# Editing a minibinder against an Aha1-like domain

The target was the Activator of Hsp90 ATPase homologue 1/2-like C-terminal domain-containing protein from Corynebacterium camporealensis.

Target sequence: MEHSEPVEEFEPTGEVVRGDNGPEIIIVRSFPQSAELVWDYLTGRDDFERWYGRWKRINETTYHLETWDGKDSADAVAVEAEKPKYLHLNVKTESGRESELKVFFEPEADGGCDMEFHHQFHNDEEAIAELGPRWEFLLDRLMLVLAGDDVNSVVLDNYLPHQKEHYQL

Starting binder: MFTEDDIAELAELFERLADGEPLDEDPDERQRLASATFRQLFWRMQLYFRRSGGSKDQRRMRRMVLRRLARLMRRARR

Predicted structure:
């Protein structure tokens, strides 16, 4: 019998915290891969496209980003990039929403790393409740690509709308 | 993917962590928690463990176990 079931619900791993500069999504993931390899998947055009979507350089510091489904885009300005330790982007969507992405890598003696992902908003609590679960989804896709598994084994409906409560301020 | 050995290890680990065992107080367990082999298992847990079905309470318990385990692994690596 074919199941016409609700999509399986996945649990979030991250948190929302309130800091001096407003609310912030924080997600930490552990990888057996090196920080340098994970960094390359964040910044290399072909690898990035396998989990997030496309990027295109606009100028020396500015990139246009488009999500995997083509429905969302933003411009990102690279404020700082210290491979493979730290990446800092200022992001502005077409609607004018501004935020900051910061990614920290902590290499470990066993050859793996921990990645700490931050997405900081200044005034947009509604965005956080939506974007937290979207980042859970995207980071799971990143991990699946690195594992050599099918990124389509997860879908956004596994995360939204039910994870919104967890990411609510 | 999980092997049969992984599944058996996860079941044992889940029970011990749910019971609140301080796994990092035993030197042999600390060494295991700090190993590359264990990081591989934890990585698969992060991908698949919270994706099992079940009740809301069961899913929340799995999340708690993962968070507790991550803390123990960090402590064991010091």
């Amino acid at each position: 019998m074919e199941h016409s079931e609700p999509v399986e619900e996945f649990e979030p791993t991250g948190e929302v915290v309130r800091g001096d500069n407003g609310p912030e999504i924080i997600i930490v993931r552990s990888f057996p891969q090196s920080a340098e390899l994970v960094w390359d998947y964040l910044t290399g055009r072909d690898d990035f496209e396998r989990w997030y979507g496309r990027w295109k350089r606009i100028n020396e510091t500015t990139y246009h980003l488009e999500t995997w489904d083509g429905k969302d885009s933003a411009d990102a300005v690279a404020v700082e990039a210290e491979k493979p330790k730290y990446l800092h982007l200022n992001v502005k969507t077409e609607s004018g929403r501004e935020s900051e992405l910061k990614v920290f890598f902590e290499p470990e003696a066993d050859g793996g790393c921990d990645m700490e992902f931050h997405h900081q908003f200044h005034n947009d609590e509604e965005a956080i409740a939506e974007l937290g679960p979207r980042w859970e989804f995207l980071l799971d896709r990143l991990m699946l690509v690195l594992a050599g598994d099918d990124v389509n084994s997860v879908v956004l409906d596994n995360y939204l709308p039910h994870q919104k409560e967890h990411y609510q301020l | 993917m999980f092997t049969e050995d992984d599944i058996a290890e996860l079941a044992e680990l889940f029970e011990r962590l749910a019971d609140g065992e301080p796994l990092d107080e035993d030197p042999d367990e600390r060494q295991r928690l700090a190993s590359a082999t264990f990081r591989q298992l934890f990585w698969r847990m992060q991908l698949y463990f919270r994706r099992s079905g079940g009740s809301k309470d069961q899913r929340r318990m799995r999340r708690m176990v993962l968070r507790r385990l991550a803390r123990l692994m960090r402590r064991a690596r010091r």

Every structure and binding outcome here was computed rather than measured.

## Design 1: p.Trp43Phe and p.Leu47Ile

In binder helix 3, Trp43 touched the target's Pro32, Gln33, Met143, Leu146 and Ala147, and Leu47 touched Met143 and Leu144. Taken together, the edits were predicted to tighten binding, and this became the best design so far. Phe43 traded target Gln33 and Leu146 for Phe31, while Ile47 kept leucine's partners. The smaller ring may have suited this hydrophobic patch, though neither edit was tested alone.

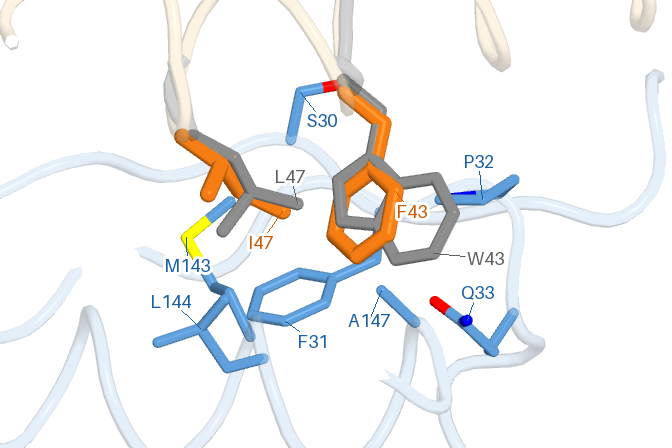
Edits p.Trp43Phe and p.Leu47Ile near target Phe31, Pro32 and Met143, with old side chains gray, new ones orange and target residues blue. Here and below, any dashes link polar atoms that lie close in one sampled model; only those that persist from model to model count as bonds in the text.

## Design 2: p.Met1Ile and p.Phe43Trp

The binder's terminal Met1 grazed target Asp149, and Phe43 filled the hydrophobic patch. With these edits, predicted binding suffered, and both were dropped. Ile1 made no lasting contact, and Trp43 recovered its former partners but lost target Phe31. Since Met1 had contributed little contact, the ring was the likelier cause.

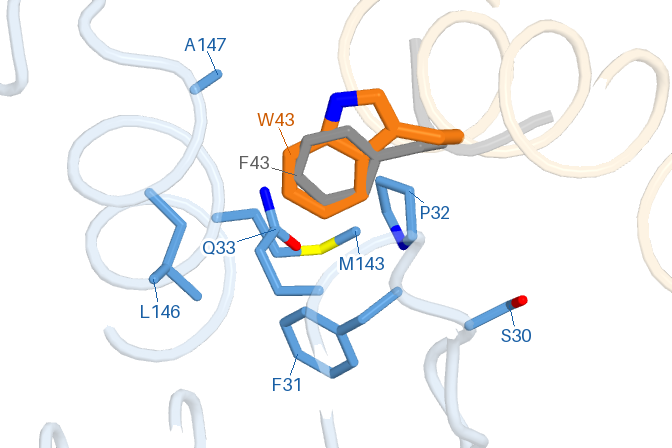
Edit p.Phe43Trp near target Phe31, Gln33 and Leu146.

## Design 3: p.Gln40Met and p.Phe43Leu

Binder Gln40, in helix 3, shared target Pro32 with Phe43. For this binder, the edits greatly hindered predicted binding and were discarded. No reliable bound arrangement emerged. Leucine may have lacked the ring's broad packing surface, although Met40 could also have been responsible.

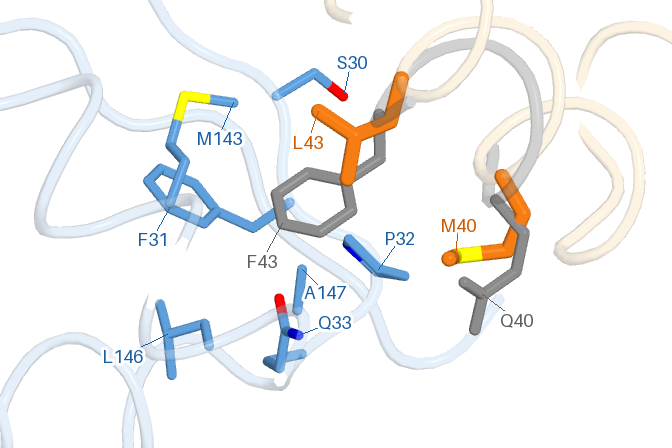
Edits p.Phe43Leu and p.Gln40Met, overlaid on the earlier pose near target Pro32 and Met143.

## Design 4: p.Ala36Asn and p.Gln46Trp

In binder helix 3, Ala36 brushed target Asp110, while Gln46 hydrogen-bonded to the backbone of Ser30 and touched Met143. Carrying these edits, the binder formed a far weaker modelled interaction than the best design so far, which stood. Asn36 bonded to the target backbone at Pro32 and Asp110, but Trp46 lay against Thr13 and Met143 without the Ser30 bond. Its bulk probably disturbed the fit, as binder Phe42 also left target Ser30.

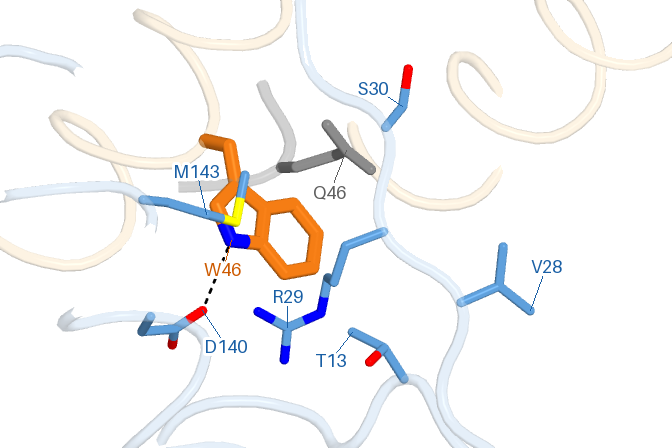
Edit p.Gln46Trp near target Thr13, Ser30 and Met143.

## Design 5: p.Arg39Thr and p.Phe43His

Binder Arg39, in helix 3, formed salt bridges with target Asp110 and Asp114 and hydrogen bonds to Ser30 and the Cys113 backbone. Phe43 sat a turn away on the hydrophobic patch. Binding-wise, the variant was predicted to be severely impaired and was set aside. Its placement was uncertain. Threonine lacks arginine's reach and charge, and histidine is more polar than phenylalanine, so either could have mattered.

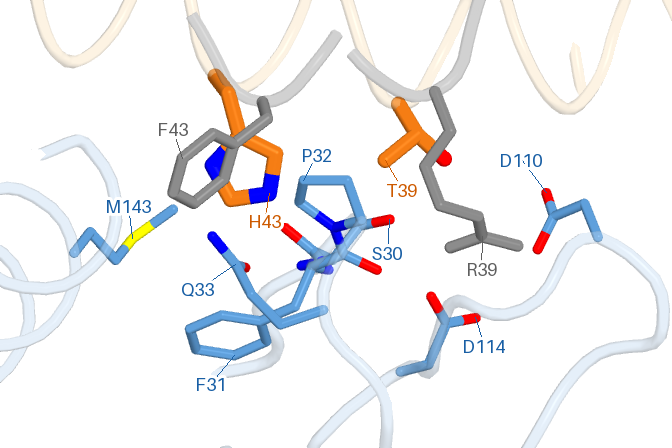
Edits p.Arg39Thr and p.Phe43His, overlaid on the earlier pose near target Asp110, Asp114 and Met143.

## Design 6: p.Arg39Glu and p.Arg51Glu

Binder Arg39 engaged the target's aspartates, while Arg51, in the loop after helix 3, touched target Phe10 and Val154 and hydrogen-bonded to Ser153. The variant was expected to bind far less tightly than the best design so far and went no further. No dependable pose was found, plausibly because the acidic target repelled the new glutamates.

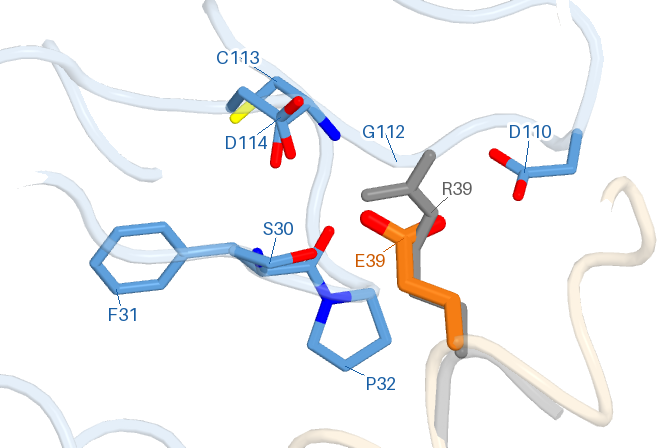
Edit p.Arg39Glu, overlaid on the earlier pose near target Asp110 and Asp114.

## Design 7: p.Arg67Glu and p.Arg77Glu

In binder helix 4, Arg67 skimmed target Thr13, Gly14 and Glu15, and Arg77 formed salt bridges with Glu108 and Asp114. Under these reversals, computed binding suffered badly, and neither was kept. Glu67 made no stable contact, and Glu77 sat near target Glu108 and Asp110, where repulsion probably replaced attraction.

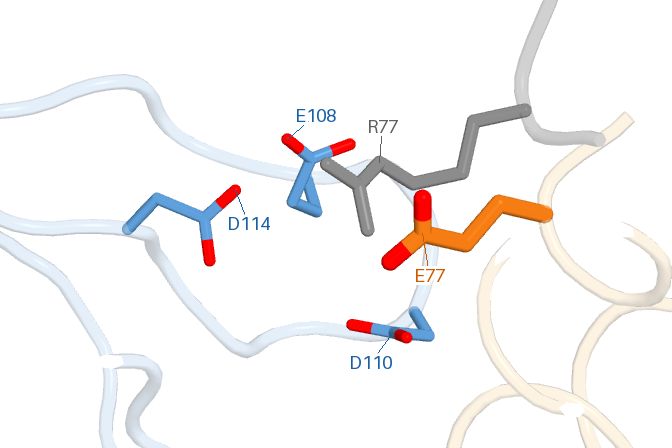
Edit p.Arg77Glu near target Glu108, Asp110 and Asp114.

## Design 8: p.Phe42Thr and p.Gln46Asp

Binder Phe42, in helix 3, rested on target Ser30, whose backbone Gln46 bonded. The pair greatly hindered predicted binding and was dropped. Neither replacement held a contact, and the binder shifted. Both were probably too short to reach the target strand.

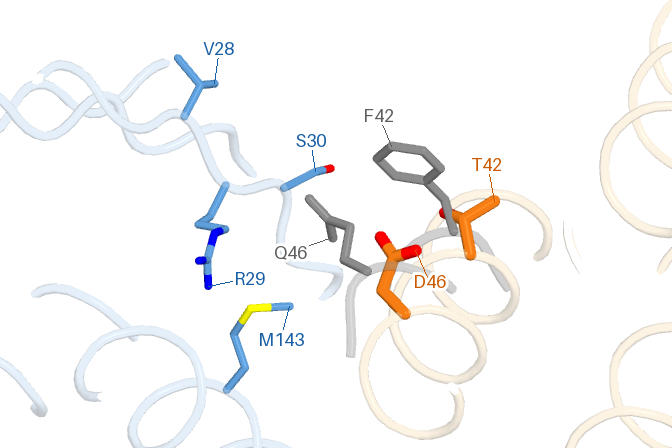
Edits p.Gln46Asp and p.Phe42Thr near target Ser30 and Met143.

## Design 9: p.Ala36Lys and p.Arg77Lys

Binder Ala36 lay lightly against target Asp110, and Arg77 paired with Glu108 and Asp114. Carrying both lysines, the binder formed a predicted interaction that roughly matched that of the best design so far, which stayed in place. Lys36 bonded to the target's Pro32 backbone, and Lys77 bridged to Asp110 instead. Retaining positive charge at binder position 77 may have preserved the attraction.

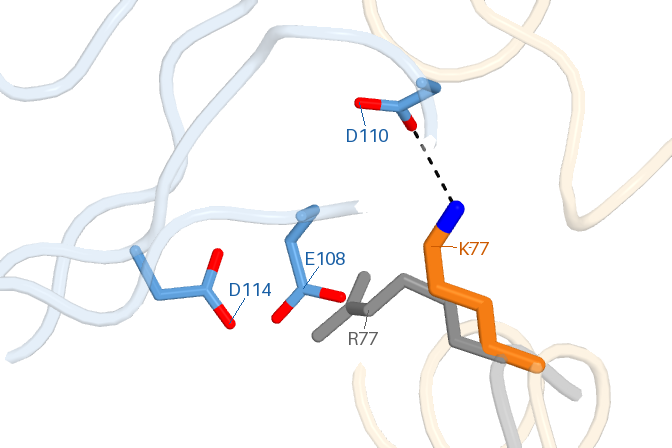
Edit p.Arg77Lys near target Glu108, Asp110 and Asp114.

## Design 10: p.Phe43Tyr and p.Ile47Gln

Binder Phe43 and Ile47 together covered target Met143 and its nonpolar neighbours. In predicted binding, the variant was heavily impaired and was abandoned. It could not be placed with confidence. Burying a hydroxyl or amide without a hydrogen-bond partner is costly, which may explain the loss.

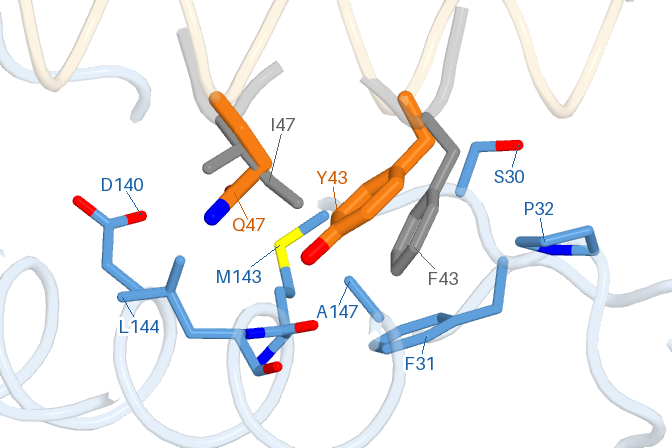
Edits p.Phe43Tyr and p.Ile47Gln, overlaid on the earlier pose near target Phe31, Met143 and Leu144.

## Design 11: p.Arg39Glu and p.Gln46Trp

Binder Arg39 and Gln46 both hydrogen-bonded to target Ser30. This variant was predicted to bind much less tightly than the best design so far, which was retained. No trustworthy pose emerged. Repulsion from the target's aspartates and crowding by tryptophan were both plausible causes.

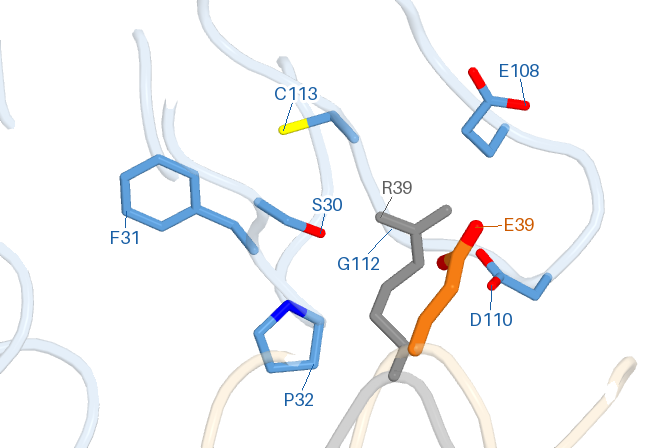
Edit p.Arg39Glu, overlaid on the earlier pose near target Ser30, Glu108 and Asp110.

## Design 12: p.Ile47Leu and p.Arg51Ala

Binder Ile47 touched target Met143 and Leu144, and Arg51 reached Phe10, Ser153 and Val154. With this pair, modelled binding suffered, and both edits were dropped. Leu47 added target Asp140 to its contacts, while Ala51 kept only Phe10. The lost hydrogen bond and charge offered an explanation, though leucine may have contributed.

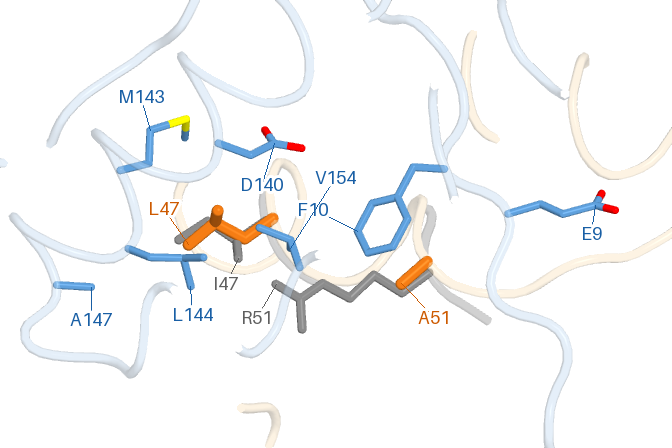
Edits p.Arg51Ala and p.Ile47Leu near target Phe10, Met143 and Val154.

## Design 13: p.Arg39Asn and p.Arg50Asn

Binder Arg39 paired with target Asp110 and Asp114. Arg50, in the binder loop, bridged to target Asp140 and bonded to the Glu11 backbone, despite lying near Arg29. For this binder, the edits sharply hindered predicted binding and were discarded. The bound arrangement was unresolved, probably because short, neutral asparagines could not replace the salt bridges.

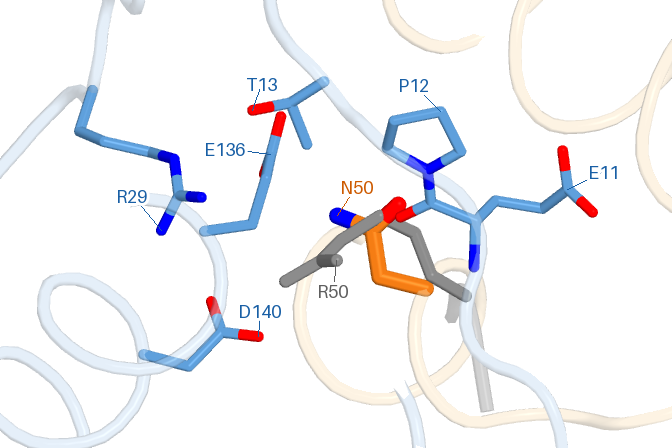
Edit p.Arg50Asn, overlaid on the earlier pose near target Glu11, Arg29 and Asp140.

## Design 14: p.Ala36Lys and p.Gln46His

Binder Ala36 grazed target Asp110, and Gln46 held the Ser30 backbone. Carrying these edits, the binder formed a much weaker computed interaction than the best design so far, so neither was adopted. Lys36 only brushed target Asp110, His46 bonded to Asp140 instead of Ser30, and the binder moved. Since Lys36 had been tolerated in design 9, histidine was the likelier cause.

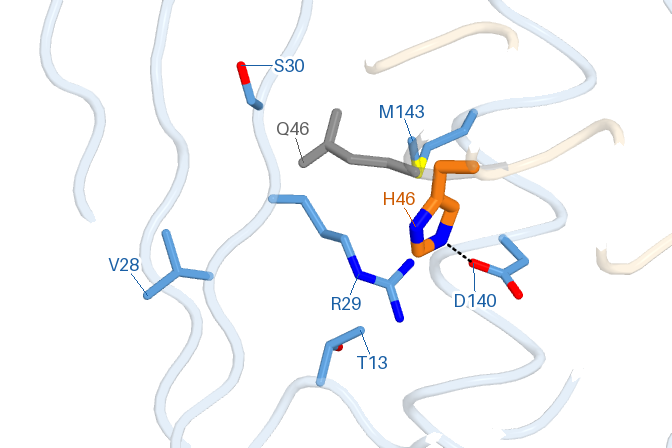
Edit p.Gln46His near target Arg29, Ser30 and Asp140.

## Design 15: p.Arg50Met and p.Arg51Gln

In the binder loop, Arg50 paired with target Asp140, and Arg51 bonded to Ser153. Binding-wise, the variant was predicted to be greatly impaired and was left behind. Met50 lay against target Asp140, Met143, Leu144 and Val154, and Gln51 kept the Ser153 bond, but binder Gln46 lost target Ser30. Hydrophobic packing apparently could not replace the arginines' charges and contacts.

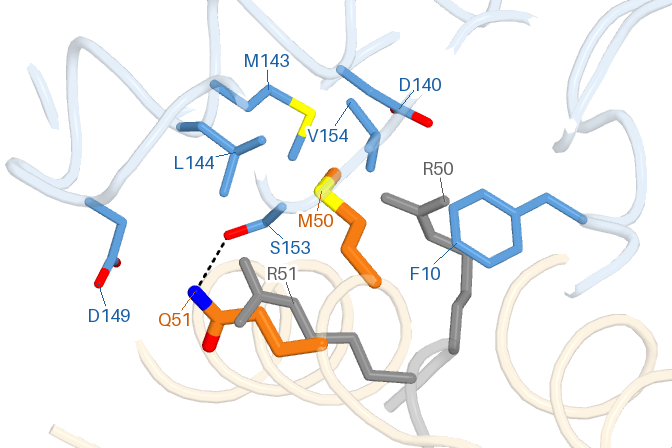
Edits p.Arg50Met and p.Arg51Gln near target Asp140, Met143 and Ser153, with the old binder overlaid on the new pose.

## Design 16: p.Ala34Leu and p.Arg77Lys

Ala34, in binder helix 2, grazed target Asp110, and Arg77 bridged to Glu108 and Asp114. Taken together, the edits were predicted to tighten binding, making this the best design so far. Leu34 remained peripheral, and Lys77 kept both salt bridges. Binder Arg50 gained a backbone-to-backbone bond with target Glu11, while Arg39 lost its bond to Cys113. These contacts did not clearly explain the gain.

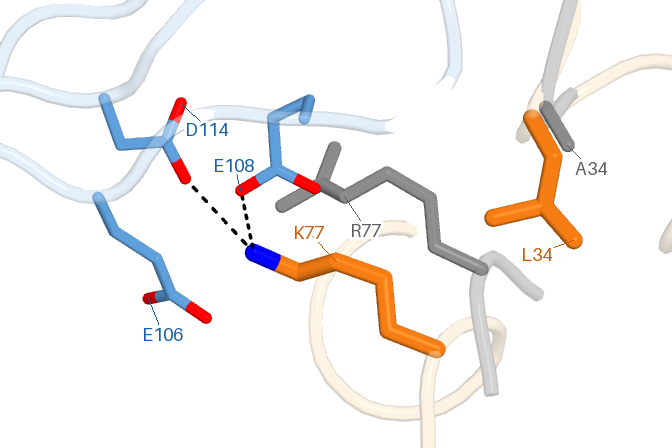
Edits p.Arg77Lys and p.Ala34Leu, with target Glu106, Glu108 and Asp114.

## Design 17: p.Phe49Tyr and p.Ser52Val

Binder Phe49, in helix 3, had no lasting target contact, while loop residue Ser52 hydrogen-bonded to target Glu8. With these edits, predicted binding suffered greatly, and both were dropped. Neither new residue held on to the target. Valine has no hydroxyl and may have strained the loop, although an indirect effect of tyrosine remained possible.

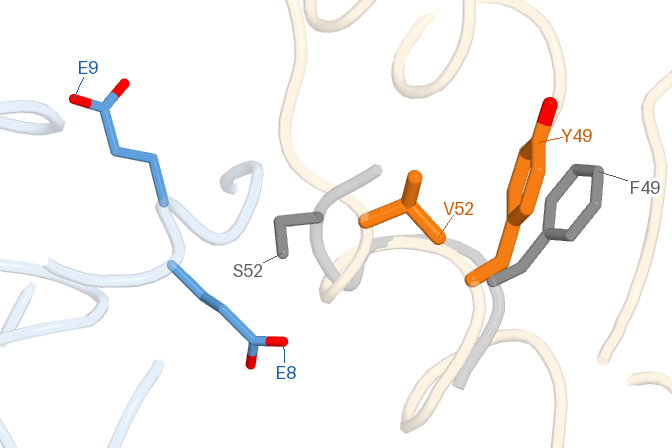
Edits p.Ser52Val and p.Phe49Tyr, with target Glu8 and Glu9.

## Design 18: p.Arg51Ser and p.Arg63Lys

Binder Arg51 contacted target Phe10 and Ser153, while Arg63, in helix 4, bridged to target Glu11 and touched Pro12. The pair strongly hindered predicted binding and was not kept. Lys63 retained the bridge but lost the packing, Ser51 scarcely reached target Ser153, and the binder shifted. Shortening the loop side chain may have loosened its hold.

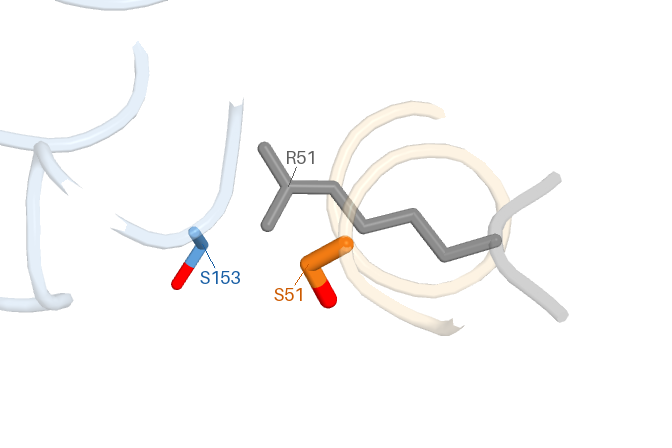
Edit p.Arg51Ser near target Ser153, with the old binder overlaid on the new pose.

## The final design

Design 16 was the overall best, carrying p.Ala34Leu, p.Trp43Phe, p.Leu47Ile and p.Arg77Lys. It had a confidently modelled interface and was predicted to bind better than the starting binder.

Final binder: MFTEDDIAELAELFERLADGEPLDEDPDERQRLLSATFRQLFFRMQIYFRRSGGSKDQRRMRRMVLRRLARLMRRAKR

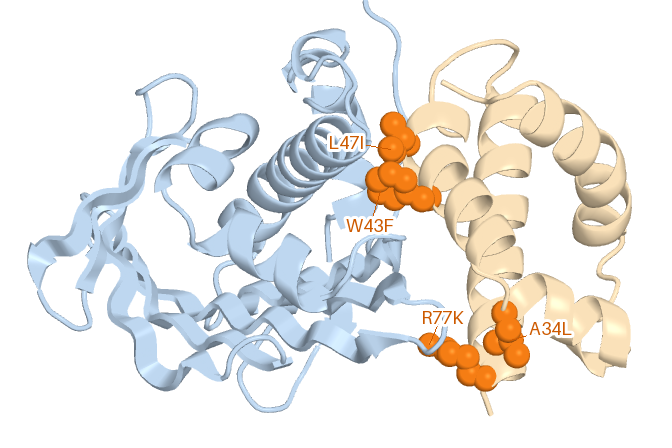
The final complex, with the target pale blue, the binder pale orange and side chains that differ from the start as orange spheres.

## What this target wants from a binder

Because edits came in pairs, preferences at single positions remain inferences. The predictions favored a hydrophobic centre, with binder Phe43 and Ile47 covering target Phe31, Pro32, Met143, Leu144 and Ala147. Beside it, they favored binder Phe42 against target Ser30 and Gln46 bonded to its backbone.

Around that centre, they favored long, positive side chains facing the target's acids: binder Arg39 at Asp110 and Asp114, Arg50 at Asp140, and lysine or arginine at position 77 near Glu108. Binder Arg59 and Arg63 also paired with target Glu11, though Arg59 was never varied. In the binder loop, Arg51 and Ser52 supplied hydrogen bonds to target Ser153 and Glu8.

The predictions argued against reversing or removing those positive charges, adding polar groups to the hydrophobic centre, replacing binder Gln46 with a ring or a short acid, and giving up the loop's hydrogen bonds.